Scientist: The target is a translation elongation factor-like protein from Candidatus Niyogibacteria, possibly just one domain: MAKDKPLGKVSHYFDKAMVAVIKLDGGLKVGDEVKFVKGEEEFSQTIDSMQIEHESIKSAKKGQETAVKVNQPAREGTLVYKA

The starting design is a 91-residue helical minibinder: MSKKEEKRFKKLIKEFEKQFKKLKKYEKIVKEGGDEETAKRVIQLMMALAVIIEELEVFEDDPRYRRLLRMYDRAERRVKRLMREWRRRQQ

Predicted starting complex, target first:
């Protein structure tokens, strides 16, 4: 059941910027592929940009909140899985 | 506006100005022949500015917000042209 433990959860979504803030329960790096899931909706993408406090970073770990650019809406409550 | 909100507003204005100054610097480097890493830097800075503008949207009637929004809108148009021209040079 490797897919039933999320990597994180979207804690806030900037709709106009299309940026999701993810509270992490595991590690995430620029270049990783992830899947965003909310209800019956899901999409996957590569993480191209990560920021903490408006500064670019290359990786984040459990307990951090990182902002990432998303290709589709990823509203608050969306679960994030390593793809 | 509460004292807590004013403190947050001032913090975000300062952060916007910091990132905007960096943006102007990297725009010049890209215009003068910057590499892909430099071009990515410009895009990352635009992302930070967009987030800050959205964070400040609740204060949409404040003249300070409207000034930052105008700065952001002009920068967005300028950066779109700059990236298009940079991509053409990469061909």
């Amino acid at each position: 059941m490797a897919k039933d433990k999320p990597l994180g959860k979207v804690s806030h979504y900037f709709d106009k910027a299309m940026v999701a803030v993810i509270k992490l329960d595991g590690g995430l790096k620029v270049g990783d592929e992830v899947k965003f899931v909310k209800g019956e909706e899901e999409f996957s993408q590569t993480i191209d940009s990560m920021q903490i406090e408006h500064e670019s970073i290359k990786s984040a770990k459990k307990g951090q909140e990182t902002a990432v650019k998303v290709n589709q809406p990823a509203r608050e409550g969306t679960l994030v899985y390593k793809a | 506006m509460s004292k807590k909100e004013e403190k947050r507003f001032k913090k975000l204005i300062k952060e916007f100005e910091k990132q905007f100054k960096k943006l102007k610097k990297y725009e010049k480097i890209v215009k003068e022949g910057g590499d892909e890493e430099t071009a990515k830097r410009v895009i990352q800075l635009m992302m930070a500015l967009a987030v800050i503008i959205e964070e400040l949207e609740v204060f949409e009637d404040d003249p300070r917000y409207r000034r930052l929004l105008r700065m952001y809108d002009r920068a967005e148009r300028r950066v779109k042209r700059l990236m298009r021209e940079w991509r053409r040079r990469q061909q």

How does it sit?

Colleague: Every structure and binding outcome here is computed, not measured. The binder's second helix lies across target strand residues, including F14, V19 and Q51, and touches two loops, one spanning D15 to A17, the other carrying H54 and E55. From the first helix, K18 and K22 form salt bridges with target E55.

Scientist: Is the binder double mutation I52→S and E54→W neutral for binding?

Colleague: No, it's predicted to be severely detrimental. Binder I52 packs against target H54, while binder E54 rests on target F14 and K16 and hydrogen-bonds to the backbone of D15, K16 and A17. The mutant has no reliable placement. Either lost packing or lost hydrogen bonds could be responsible.

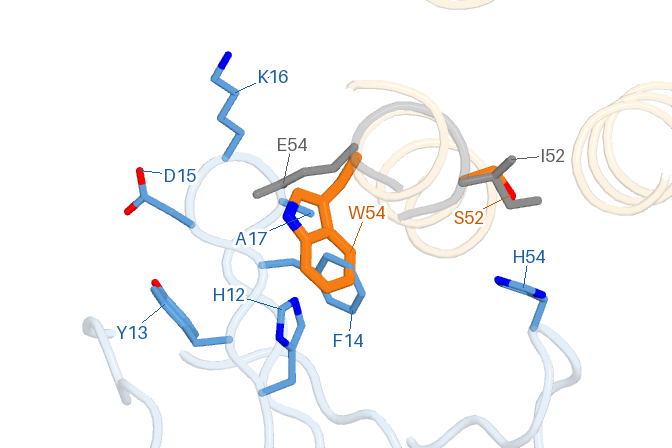
I52→S and E54→W overlaid on the parent's pose near target F14, K16 and H54, with old side chains gray, new ones orange and target residues blue. Throughout, dashed lines are the polar contacts of just the one model drawn; the text goes by what most predictions agree on, which may be fewer bonds.

Scientist: How does binder E55→L alter the interaction?

Colleague: The predicted interaction is diminished. This glutamate lies against target F14 and hydrogen-bonds to target H54. Leucine cannot supply that bond, which may be why the binding arrangement becomes uncertain.

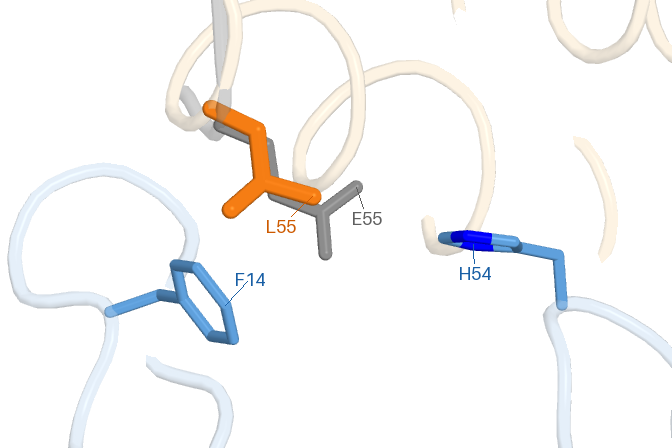
E55→L beside target F14 and H54.

Scientist: Suppose E54→Q goes into the binder. What happens?

Colleague: Binding would probably weaken sharply, and no dependable pose emerges. Glutamine keeps the length but loses the charge. I infer that the target's D15 to A17 backbone prefers a carboxylate, whose two oxygens can both accept hydrogen bonds.

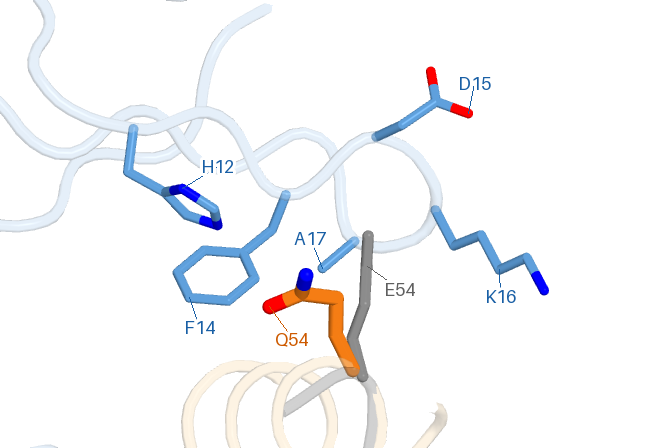
E54→Q overlaid on the parent's pose beside target F14 through A17.

Scientist: Frankly, is binder Q19→N bad news?

Colleague: No, the prediction is about neutral. The shorter side chain gives up a hydrogen bond to target E55 and only grazes target H54, and binder E15 stops packing on that histidine. These contacts seem dispensable here, and the parent sequence stays.

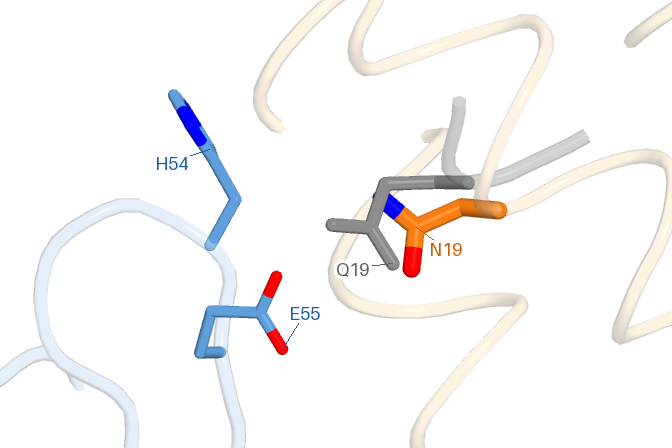
Q19→N near target H54 and E55.

Scientist: Summarise the consequence of binder Q19→R with M47→I.

Colleague: Greatly reduced predicted binding, without a trustworthy pose. In the parent, Q19 bonds to target E55 and M47 nestles against target V19, Q51, A67 and V68. Shorter, branched isoleucine may fit that patch poorly, but arginine could share the blame.

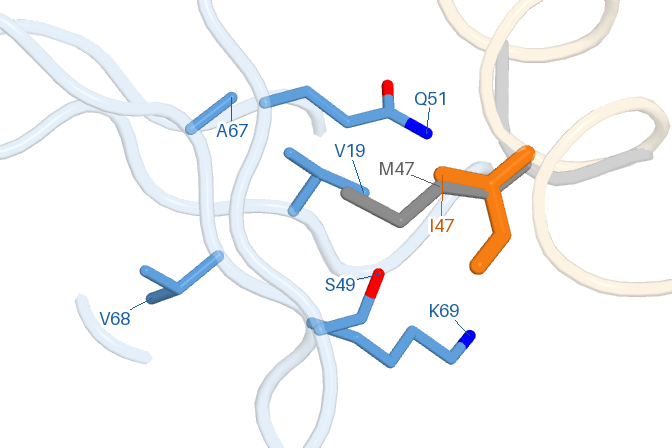
M47→I overlaid on the parent's pose near target V19, Q51, A67 and V68.

Scientist: Is binder A48→Q a neutral change?

Colleague: No, it's expected to be highly detrimental. Alanine sits against target H54, and with glutamine the docking becomes unreliable. There is probably too little room for a long side chain.

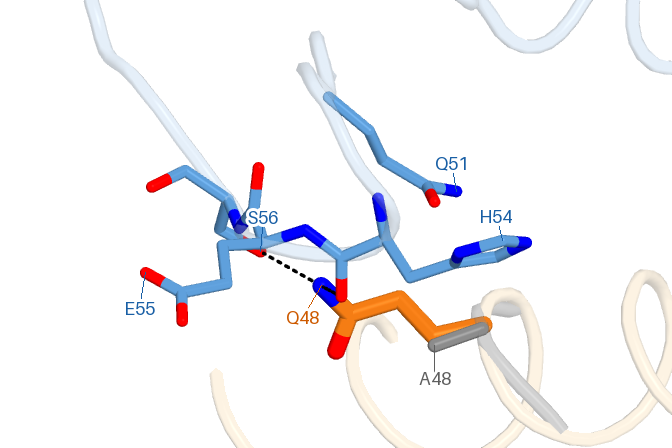
A48→Q beside target Q51, H54 and S56.

Scientist: What do binder M47→R and E54→Y do to the interaction?

Colleague: It's greatly diminished in the prediction, with no convincing placement. Arginine would bring charge to methionine's largely nonpolar patch, and tyrosine removes the carboxylate holding the target's D15 to A17 backbone. Either could be costly.

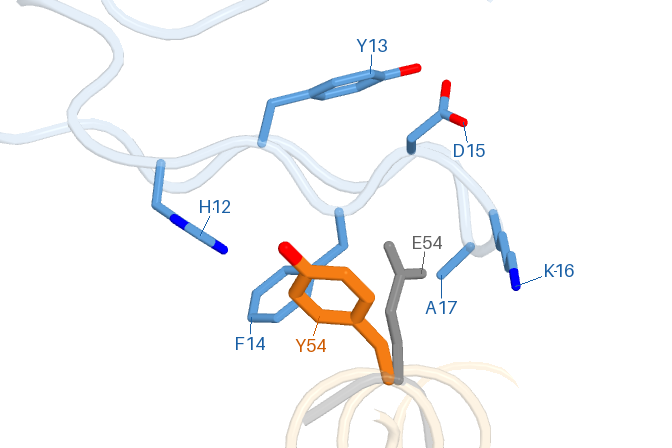
E54→Y overlaid on the parent's pose beside target F14 through A17.

Scientist: And if the binder carries E55→W?

Colleague: Binding would likely fall steeply, and the pose is again uncertain. Like leucine, tryptophan cannot accept a hydrogen bond from target H54 as glutamate can, and its bulk may also crowd target F14.

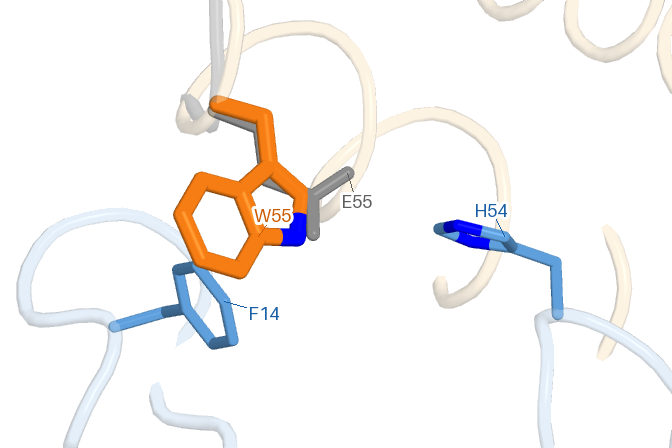
E55→W beside target F14 and H54.

Scientist: Does binder E57→R spell trouble?

Colleague: Yes, predicted binding suffers. Glutamate packs against target K16 and forms a salt bridge with it, whereas arginine hardly reaches it. Replacing attraction with like charges is the likely cause.

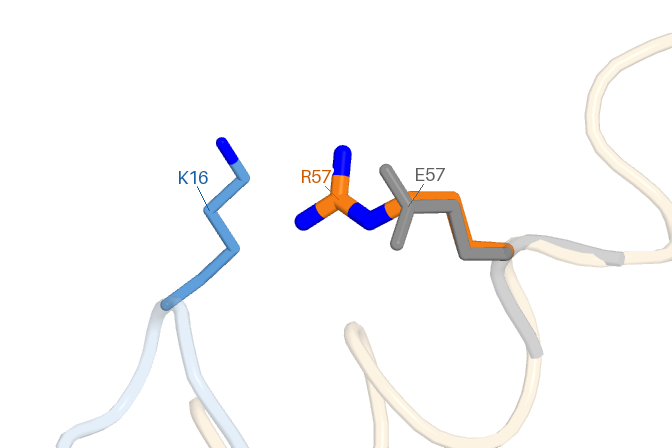
E57→R beside target K16.

Scientist: Sum up the binder mutant with A48→S and E55→S.

Colleague: Reduced binding is predicted, and no pose is secure. Both original residues touch target H54, and binder E55 also touches target F14. Serine may be too short at 55 or too polar at 48, but the pair can't be separated.

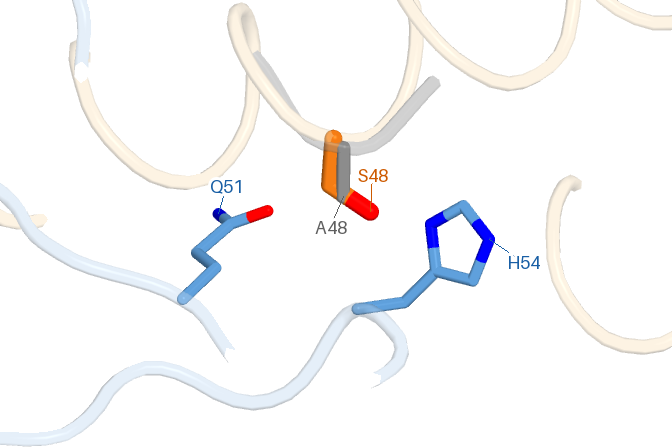
A48→S near target Q51 and H54.

Scientist: Is binder Q44→D neutral?

Colleague: No, it's predicted to be strongly beneficial. Aspartate keeps glutamine's hydrogen bond to target S56 and the backbone bond with Q51, and adds one to S49. Binder K40 also gains a bond to the backbone of target D48. A short carboxylate seems well matched to these serine hydroxyls. This mutant becomes the parent sequence.

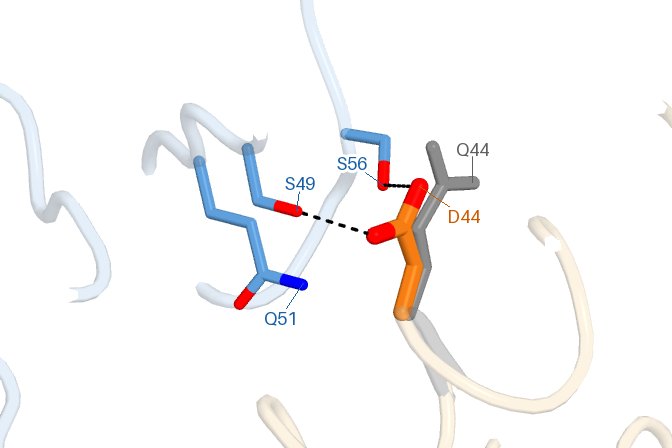
Q44→D among target S49, Q51 and S56.

Scientist: How do binder K24→E and A48→N affect the interaction?

Colleague: The modelled interaction is much diminished. Position 24 has no lasting target contact either way. N48 hydrogen-bonds to target Q51 and the H54 backbone, and binder M47 gains target K69. However, binder Q19, K40 and D44 lose their bonds to target E55, D48 and Q51, respectively. Asparagine may shift the helix, though an indirect effect of K24→E remains possible.

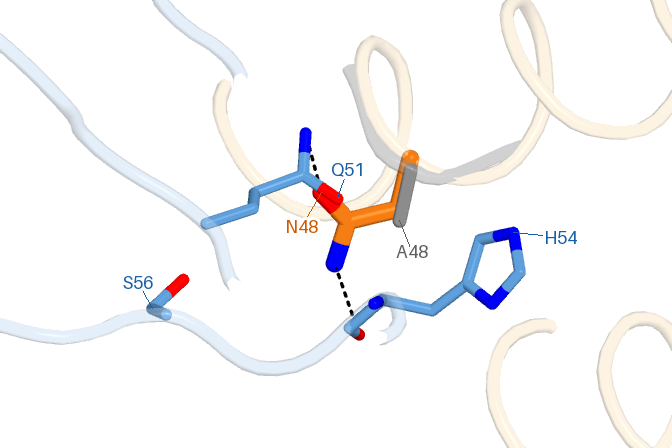
A48→N near target Q51, H54 and S56.

Scientist: Suppose we introduce E15→S and M47→W into the binder?

Colleague: Binding would likely improve. S15 hydrogen-bonds to target H54 instead of packing on it, and removes a negative charge near target E55. W47 keeps methionine's partners, adds target S49 and K69, and hydrogen-bonds to S49. Binder Q19 gains packing on target H54, although D44 loses its bond to target S56. Less repulsion and fuller packing could both contribute. Both mutations join the parent sequence.

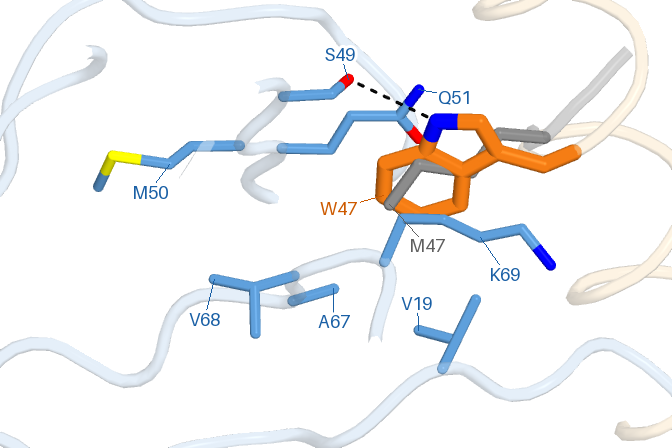
M47→W against target V19, S49, Q51, A67, V68 and K69.

Scientist: Is binder A48→V bad news?

Colleague: Yes, predicted binding suffers badly. In this parent, alanine only brushes target Q51 and H54. Valine packs on H54, as binder S15 now does, while binder Q19 trades packing there for a bond to its backbone. Binder D44 loses its backbone bond with target Q51. As with the other larger residues here, added volume may disturb the fit.

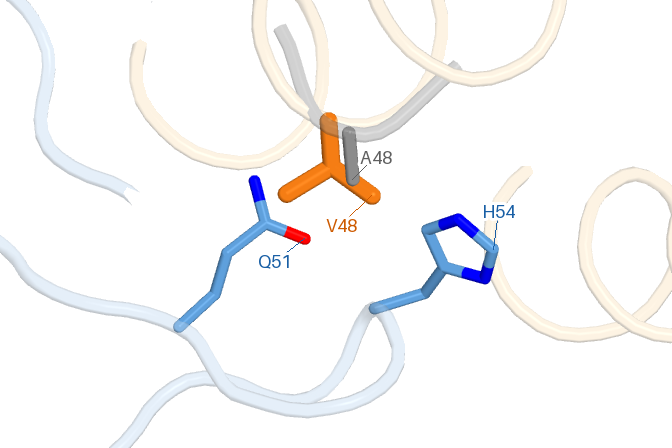
A48→V beside target Q51 and H54.

Scientist: What's the consequence of binder I13→V with W86→F?

Colleague: Essentially unaltered predicted binding. Neither position, in the first and third helices, holds a steady target contact before or after. Binder Q19 loses its packing on target H54, apparently at little cost. The parent sequence is kept.

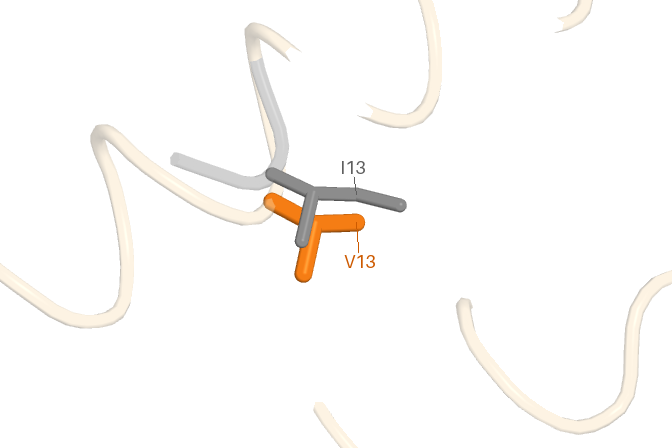
I13→V, with no target residue close enough to draw.

Scientist: Is binder W47→Y neutral?

Colleague: No, it's predicted to be very detrimental. Tyrosine keeps only the contact with target K69, losing V19, S49, Q51, A67 and V68 along with the S49 hydrogen bond. That suggests tryptophan's shape and ring NH matter more than aromatic character alone.

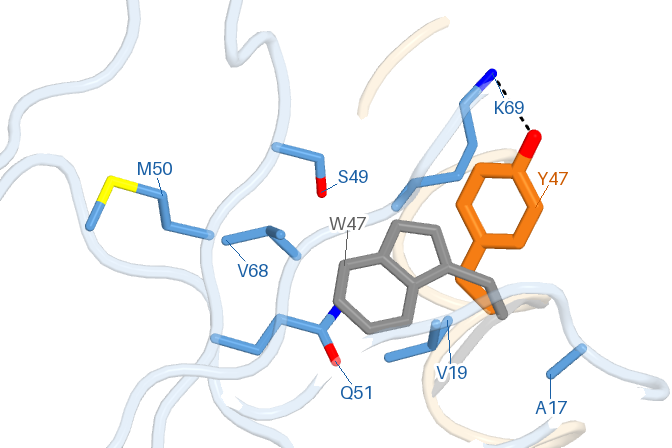
W47→Y near target V19, S49, Q51, V68 and K69.

Scientist: Which design is best overall?

Colleague: The one carrying E15→S, Q44→D and M47→W, with a confidently modelled interface and far better predicted binding than the start: MSKKEEKRFKKLIKSFEKQFKKLKKYEKIVKEGGDEETAKRVIDLMWALAVIIEELEVFEDDPRYRRLLRMYDRAERRVKRLMREWRRRQQ

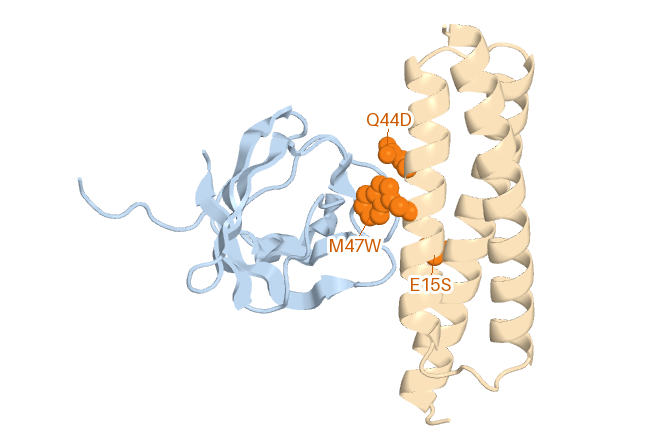
The final complex, with the target pale blue, the binder pale orange and side chains differing from the start as orange spheres.

Scientist: So what does this target want from a binder?

Colleague: The predictions favor glutamates at binder 54, 55 and 57, facing the target's D15 to A17 backbone, H54 and K16, respectively. They favor aspartate at binder 44 near target S49, alanine at 48, and tryptophan at 47 across the patch around target V19, accompanied by serine at 15. Binder V51 and I52 supply nonpolar packing, and K11, K18 and K22 pair with target E53 and E55, though none is tested alone.

The predictions argue against removing those glutamates' charges, enlarging position 48 or putting tyrosine at 47. They also caution against chasing new contacts that displace the existing hydrogen bonds.